# Mutational analysis of a nanobody against a DUF5678 domain

A tyrosine projected from a loop of the target, a DUF5678 domain-containing protein, with a helix on one side and a strand on the other. A nanobody was modelled across this surface.

Target sequence: MAELLTRELKTYEDNFESLVGIYEGKFVVIHGDRVLGSFDSQSDAITWGYREIGNVPFLVKQVNKIEAPLSFVSNLLGV

Starting nanobody: EVQLVESGGGVVQPGGSLRLSCVASRINEELNYMAWYRQTPGNQRDWLATIFEIGIKDYADSVKGRFTVSRDNAKNTVYLQMNSLRPEDTALYYCRDGSTNYWGQGTLVTVSS

Predicted structure:
Amino acid sequence: MAELLTRELKTYEDNFESLVGIYEGKFVVIHGDRVLGSFDSQSDAITWGYREIGNVPFLVKQVNKIEAPLSFVSNLLGV
Amino acid sequence: EVQLVESGGGVVQPGGSLRLSCVASRINEELNYMAWYRQTPGNQRDWLATIFEIGIKDYADSVKGRFTVSRDNAKNTVYLQMNSLRPEDTALYYCRDGSTNYWGQGTLVTVSS
Repeated sequence: MAELLTRELKTYEDNFESLVGIYEGKFVVIHGDRVLGSFDSQSDAITWGYREIGNVPFLVKQVNKIEAPLSFVSNLLGV
Repeated sequence: EVQLVESGGGVVQPGGSLRLSCVASRINEELNYMAWYRQTPGNQRDWLATIFEIGIKDYADSVKGRFTVSRDNAKNTVYLQMNSLRPEDTALYYCRDGSTNYWGQGTLVTVSS
């Protein structure tokens, strides 16, 4: 399966230590090289992303100390 | 690598105000999101506030309404405006870029009557 949002996933990895220290369990929105916000729920993050960034690819990622490998497969919504 | 220098700390009376600055220098990347922390001796650093590049701000409950974070991208500077200061705000204050594992020396704020 082609990996979508490779740039945004790298941005998440580059900021992981800080994000996990603050936002564990929260959902971050990432577009390009930038972490744009943090939200209490996936639905809030997705809604905000479409409203503020628009119809472009962006990553909604839950911040976890231990990543569940199956949760990253090709999803904009973090399923 | 991002190098961050905090400044603006000092001694202030309860109820007073202080503005801290965090200047980013010698970086190969744009500032992403920035966060302020504080630490008292023997304790972990407590998160206080975050400012994201697009301008979203987030605050710990303990400082919400009293502290305001802002940024000036032209100067690579983030500010923490601290109002209505209390003795329990006495601490060493640090800023952090999201991508760094490094903590500088911080800037000391003392609130005492």

Residues were numbered sequentially along each chain, without an antibody numbering scheme. The tyrosine was target Tyr23, the helix carried Asn15, Ser18, Leu19 and Ile22, and the strand ran from Arg34 to Phe39, with Asp33 in the preceding loop and Trp48 on another helix. All structures and outcomes came from computation, and none from an assay. Each design was made from, and compared with, the best design so far.

## 1. Serine 99 to lysine

Binder Ser99, in CDR3, only grazed target Asp14 and Asn15. Predicted affinity improved after its mutation to lysine, which was carried forward. The lysine was just as loosely engaged, and binder Arg96 lost its packing against target Ser18, so the contacts did not explain the gain.

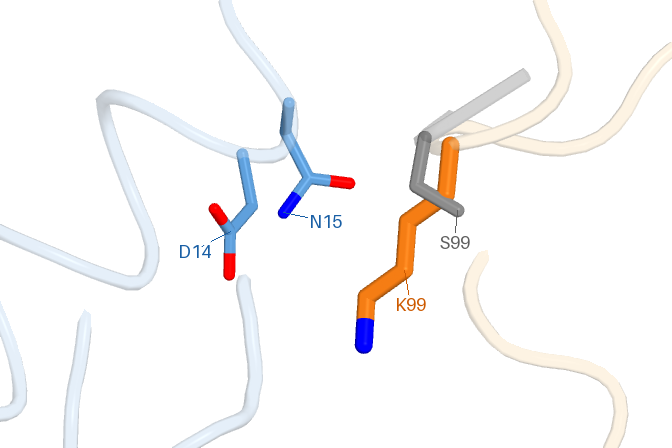
Serine 99 to lysine near target Asp14 and Asn15, with the old side chain gray, the new one orange and target residues blue. These views use one predicted model apiece and draw its polar contacts as dashes; some don't hold up in repeat predictions, and the text doesn't count them.

## 2. Phenylalanine 52 to arginine

Binder Phe52, in CDR2, lay against target Tyr23, Val35, Leu36 and Gly37. For this binder, arginine there was predicted to hinder binding severely and was rejected. No reliable complex emerged, probably because a flexible, charged side chain suited this largely nonpolar patch poorly.

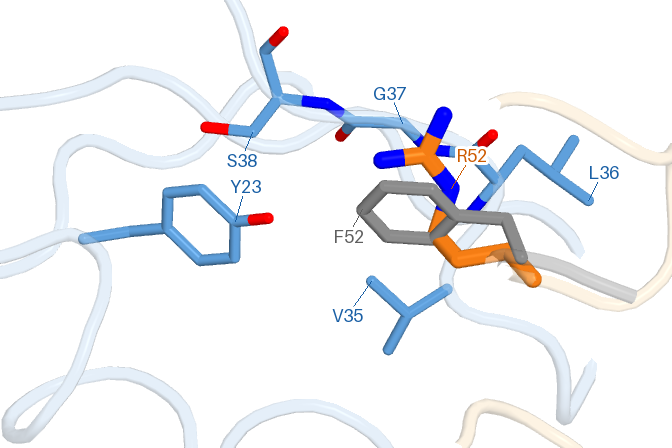
Phenylalanine 52 to arginine, superposed on the earlier design's pose, with target Tyr23 and Val35 to Ser38.

## 3. Glutamate 53 to threonine and aspartate 58 to glutamate

In the binder's CDR2, Glu53 formed a salt bridge with target Arg34, and Asp58 hydrogen-bonded to target Tyr23. The variant with threonine at 53 and glutamate at 58 lost much of its predicted affinity and was discarded. It could not be placed on the target with confidence. Removing the charge pair or lengthening the hydrogen-bonding side chain could each have been responsible.

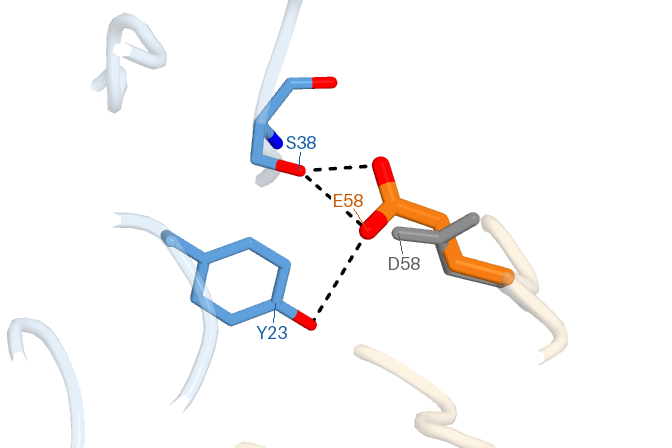
Aspartate 58 to glutamate beside target Tyr23 and Ser38.

## 4. Glutamate 30 to arginine

Binder Glu30, in CDR1, had initially paired with target Arg34 but by now had no stable partner. The arginine variant's computed affinity increased, making it the best design so far. Arg30 formed a salt bridge with target Asp33 and packed against Arg34. These contacts apparently outweighed the repulsion between the two arginines.

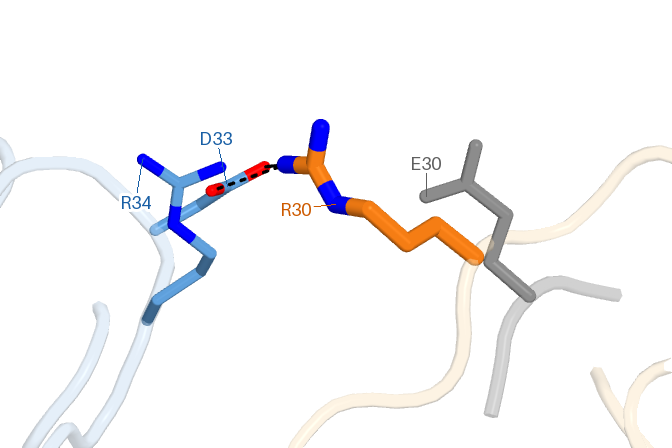
Glutamate 30 to arginine beside target Asp33 and Arg34.

## 5. Phenylalanine 52 to leucine and isoleucine 54 to leucine

Binder Phe52 covered target Tyr23 and the strand, while Ile54 touched target Leu36 and Trp48. Mutating both to leucine was predicted to be strongly affinity-reducing, and the pair was dropped. The model found no dependable binding mode. Leucine may have lacked the broad face of the aromatic ring, although this design could not separate the two mutations.

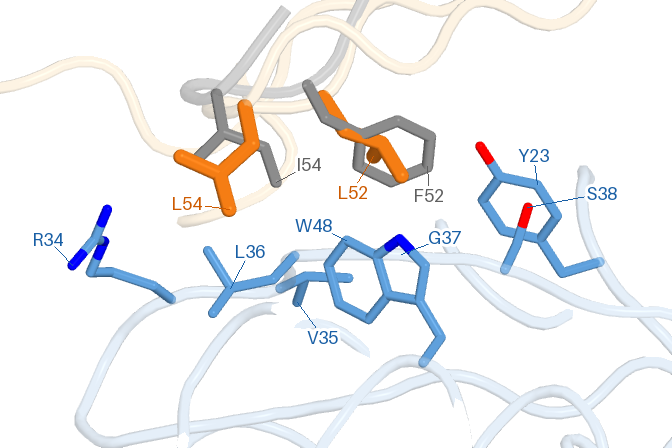
Phenylalanine 52 and isoleucine 54 to leucine, with target Tyr23, Arg34 to Ser38 and Trp48.

## 6. Tyrosine 33 to histidine

Binder Tyr33, in CDR1, packed against target Asn15, Leu19 and Val35 and hydrogen-bonded to Ser18. The modelled effect of histidine on binding was negative, so tyrosine stayed. His33 kept these contacts except the one with Leu19. The smaller, more polar ring probably filled the space less well, and new CDR3 backbone hydrogen bonds to the target helix did not compensate.

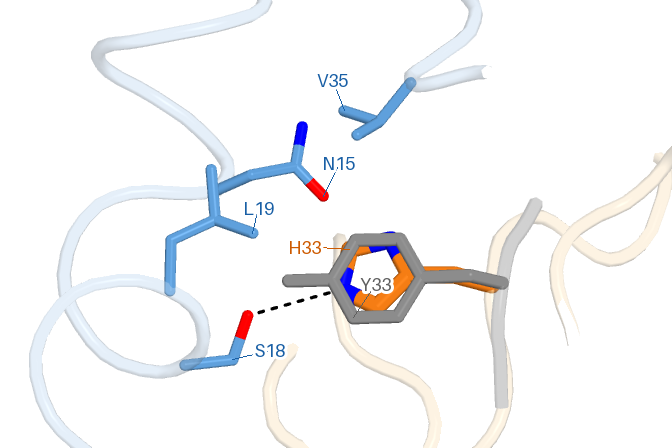
Tyrosine 33 to histidine among target Asn15, Ser18, Leu19 and Val35.

## 7. Glycine 98 to leucine

Binder Gly98, in CDR3, made only glancing contact with target Asp14, Asn15 and Ser18. Predicted affinity improved greatly after mutation to leucine, which was adopted. Leu98 packed against target Ser18 and Ile22, and its backbone hydrogen-bonded to Ser18, suggesting that it covered helix surface that glycine had left bare. Elsewhere, binder Tyr33 gained a hydrogen bond to target Asn15, while binder Asn32 lost its contacts with Asp33, Arg34 and Val35.

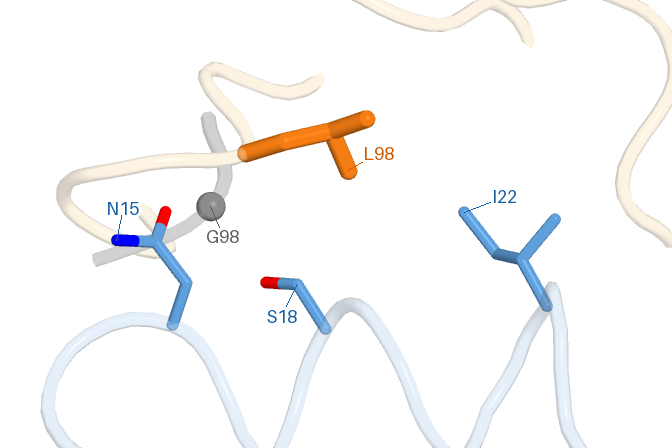
Glycine 98 to leucine beside target Asn15, Ser18 and Ile22.

## 8. Isoleucine 56 to valine

Binder Ile56, in CDR2, rested on target Trp48. For this binder, valine was computed to be roughly binding-neutral, and isoleucine was retained. Val56 still reached Trp48, so a slightly smaller hydrophobic side chain seemed sufficient.

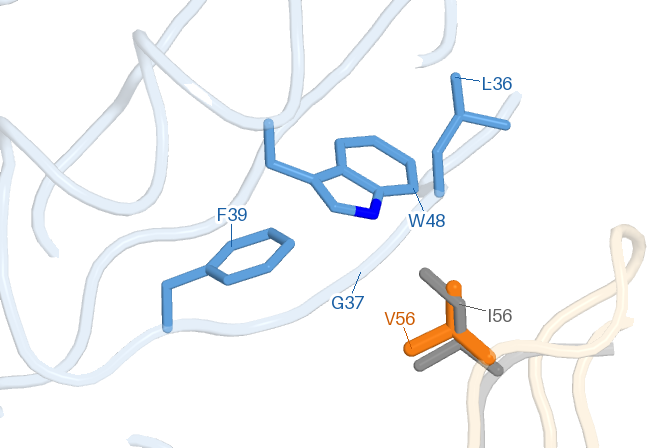
Isoleucine 56 to valine near target Leu36, Gly37, Phe39 and Trp48.

## 9. Asparagine 32 to histidine and isoleucine 54 to leucine

Binder Asn32 no longer had a consistent target contact, whereas Ile54 touched target Leu36 and Trp48. The variant with histidine at 32 and leucine at 54 gained predicted affinity and became the best design so far. His32 found no steady partner, Leu54 kept only Leu36, and binder Ile56 gained target Phe39. Repacking of CDR2 may have helped, but neither mutation could be credited alone. The tolerance of Leu54 here pointed to position 52 as the likelier problem in design 5.

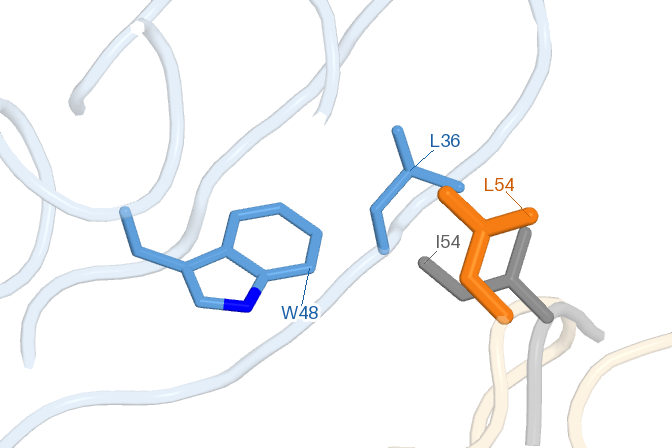
Isoleucine 54 to leucine beside target Leu36 and Trp48.

## 10. Leucine 98 to isoleucine

Binder Leu98 lay against target Ser18 and Ile22, with a backbone hydrogen bond to Ser18. The isoleucine variant's expected affinity decreased, and it was set aside. Ile98 scarcely reached either residue, and both its backbone and binder Asn101 lost their hydrogen bonds to Ser18. Branching nearer the backbone probably fitted the helix less well, despite equal size and similar hydrophobicity.

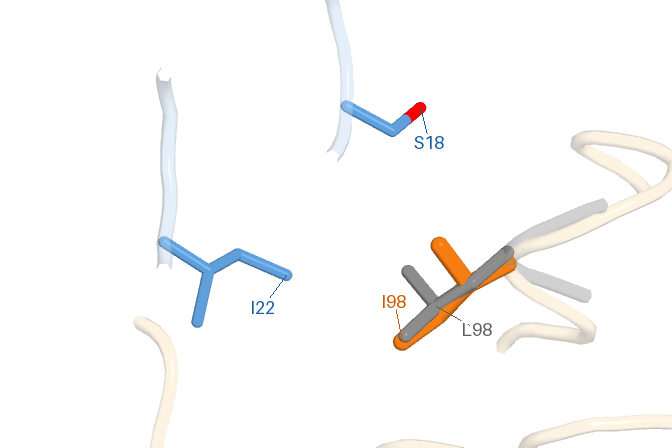
Leucine 98 to isoleucine beside target Ser18 and Ile22.

## 11. Leucine 54 to glutamine and isoleucine 56 to aspartate

Binder Leu54 touched target Leu36, and Ile56 touched target Phe39 and Trp48. Glutamine at 54 with aspartate at 56 was modelled as sharply affinity-reducing, and neither was kept. The Leu36 and Trp48 contacts survived, but Phe39 was released. Placing polar groups against a hydrophobic patch was the likely cost, though each mutation's share remained unknown.

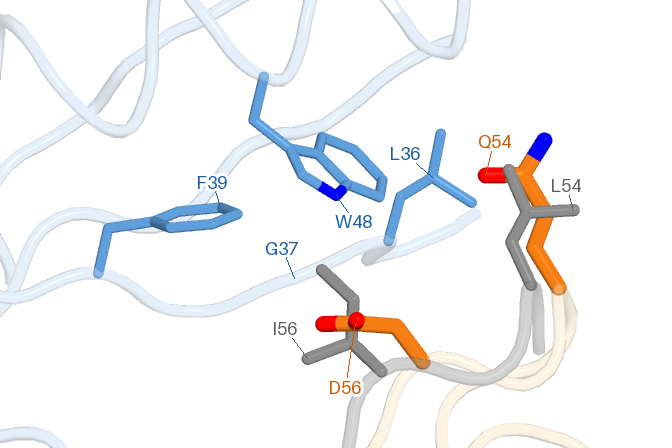
Leucine 54 to glutamine and isoleucine 56 to aspartate, with target Leu36, Gly37, Phe39 and Trp48.

## 12. Lysine 99 to isoleucine

By this stage, binder Lys99 formed a salt bridge with target Asp33 and a hydrogen bond to its backbone. The predicted effect of isoleucine on binding was strongly negative, so lysine remained. Ile99 merely brushed target Asn15, apparently giving up both polar interactions without supplying useful packing in return.

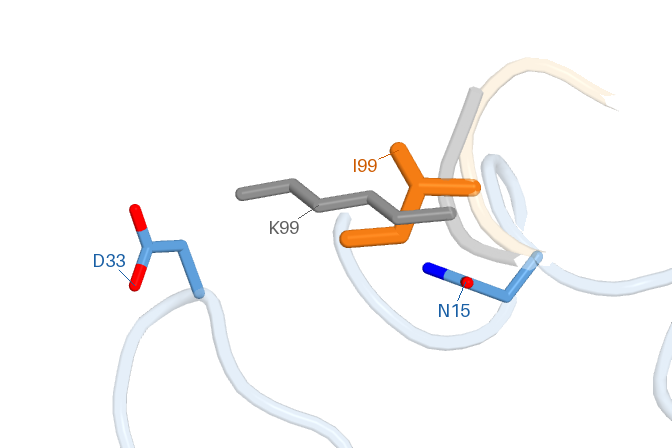
Lysine 99 to isoleucine near target Asn15 and Asp33.

## 13. Threonine 50 to asparagine

Binder Thr50, in CDR2, hydrogen-bonded to target Tyr23. Computed affinity was greatly reduced after mutation to asparagine, which was rejected. Asn50 kept the hydrogen bond and added packing against Tyr23, so local contacts did not account for the loss. Binder Arg30 stopped packing against target Arg34, perhaps because the larger amide shifted the whole binder.

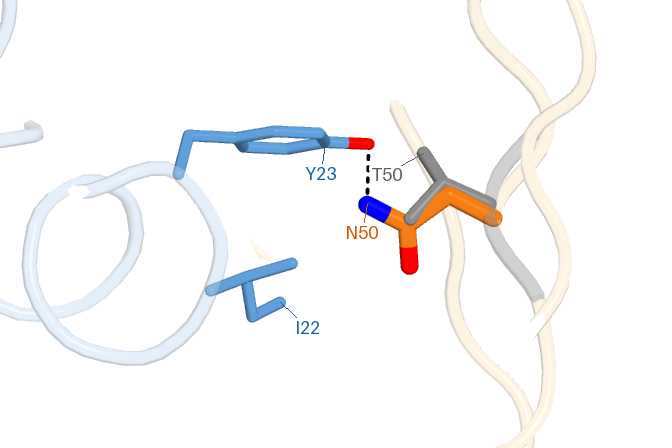
Threonine 50 to asparagine beside target Ile22 and Tyr23.

## 14. Leucine 98 to histidine

Binder Leu98 spanned target Ser18 and Ile22. For this binder, histidine in its place was expected to hinder binding substantially and was not adopted. His98 preserved the Ser18 contacts but missed Ile22, probably a poor partner for a polar ring. Binder Asp58 also lost its hydrogen bond to target Tyr23, and Lys99 its salt bridge with target Asp33.

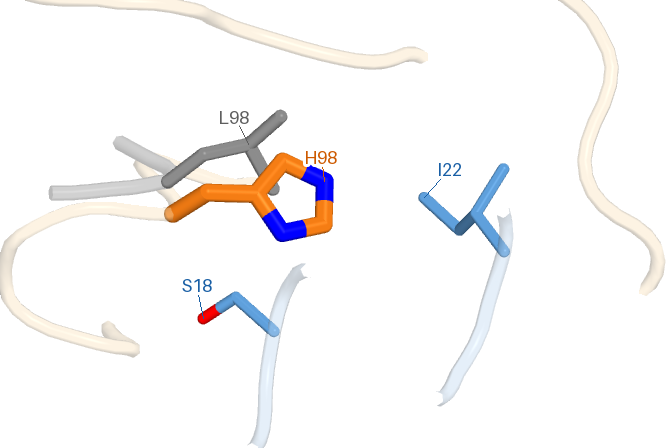
Leucine 98 to histidine beside target Ser18 and Ile22.

## 15. Leucine 98 to threonine

The same binder leucine, which packed on the target helix and hydrogen-bonded to Ser18 through its backbone, was mutated to threonine. This variant suffered a large loss of predicted affinity and was discarded. Thr98 touched only Ser18, without the backbone bond, and binder Lys99 again lost its salt bridge. Glycine, isoleucine, histidine and threonine had all failed to pack well against target Ile22, suggesting that this contact underlay leucine's advantage.

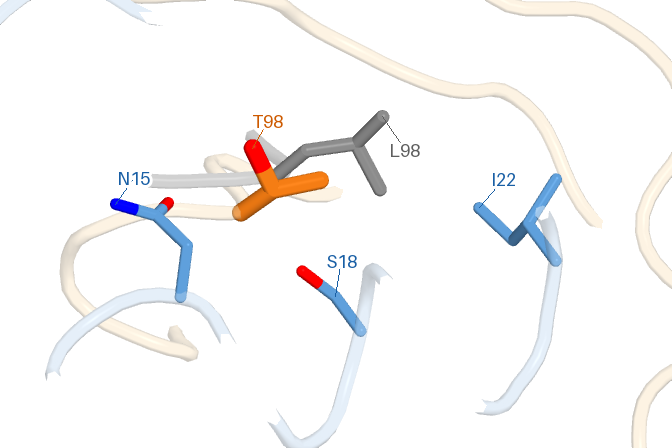
Leucine 98 to threonine near target Asn15, Ser18 and Ile22.

## 16. Lysine 99 to tyrosine

Binder Lys99 engaged both the side chain and the backbone of target Asp33. The tyrosine variant's modelled affinity was essentially maintained, and lysine was kept. Tyr99 left Asp33 and packed against target Asn15. The salt bridge therefore seemed replaceable, provided that the new side chain made a substantial contact, as isoleucine had not.

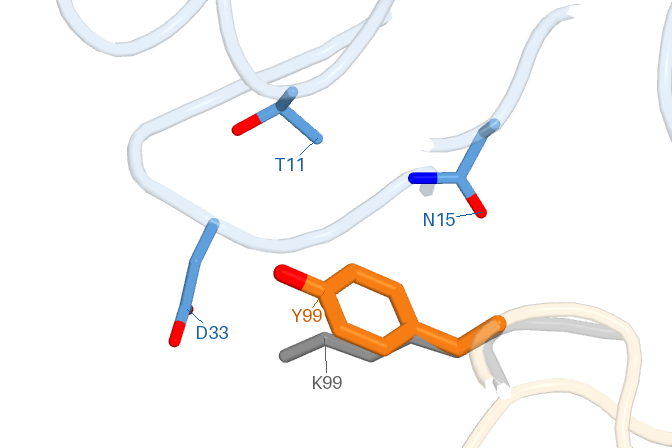
Lysine 99 to tyrosine near target Thr11, Asn15 and Asp33.

## 17. Phenylalanine 52 to threonine

Binder Phe52 contacted target Tyr23, Val35, Leu36 and Gly37. Threonine there was computed to be strongly affinity-reducing and was rejected. Thr52 still touched Leu36 and Gly37 and added a hydrogen bond to the Leu36 backbone, but it reached neither Tyr23 nor Val35, and binder Asp58 lost its bond to Tyr23. The new hydrogen bond seemed a poor substitute for the ring's coverage.

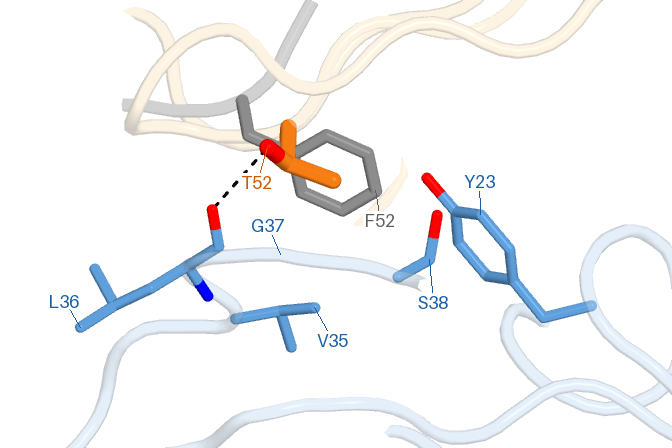
Phenylalanine 52 to threonine beside target Tyr23 and Val35 to Ser38.

## 18. Lysine 99 to arginine

Binder Lys99, paired with target Asp33, was mutated to arginine. The predicted effect on binding was about neutral, and lysine stayed. Arg99 preserved the salt bridge and packed against Asp33, though without the backbone hydrogen bond. Either long, positive side chain appeared to serve.

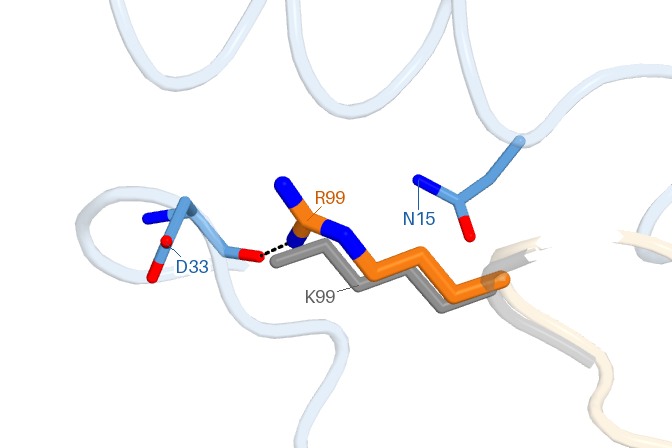
Lysine 99 to arginine near target Asn15 and Asp33.

## What the target favored

The best design overall was design 9, which carried Arg30, His32, Leu54, Leu98 and Lys99. Its interface was modelled with confidence, and its predicted binding was far better than that of the starting nanobody.

Final nanobody: EVQLVESGGGVVQPGGSLRLSCVASRINERLHYMAWYRQTPGNQRDWLATIFELGIKDYADSVKGRFTVSRDNAKNTVYLQMNSLRPEDTALYYCRDLKTNYWGQGTLVTVSS

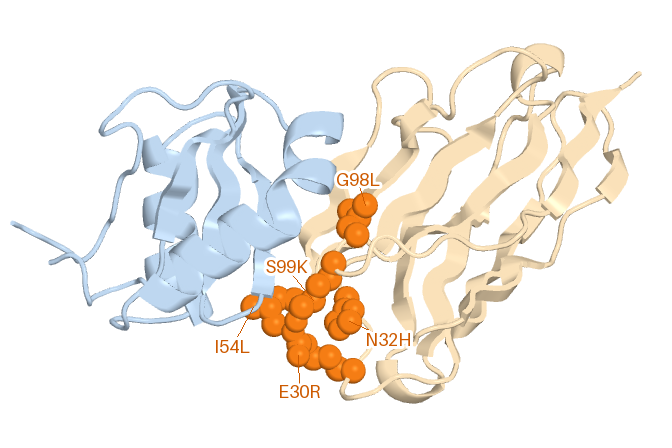
The final complex, with the target pale blue, the binder pale orange and side chains differing from the start shown as orange spheres.

The predictions favored phenylalanine at binder position 52, covering target Tyr23 and the strand, and leucine at 98, reaching Ser18 and Ile22 on the helix. Tyrosine was preferred to histidine at 33, near target Asn15 and Val35. Hydrophobic side chains suited binder positions 54 and 56, facing target Leu36, Phe39 and Trp48, with some latitude in shape.

Among polar contacts, the predictions favored Thr50 and Asp58 as partners for target Tyr23 and Glu53 opposite target Arg34, although the latter two binder residues were only tested together. Target Asp33 was well served by arginine at binder position 30 and lysine or arginine at 99, where tyrosine packing on Asn15 did about equally well.

The predictions disfavored removing the ring at binder position 52, making 54 and 56 both polar, and placing asparagine at 50, a polar side chain at 98, or isoleucine at 98 or 99. On this surface, matching a residue's general chemistry was often not enough, and its shape and reach also appeared to matter.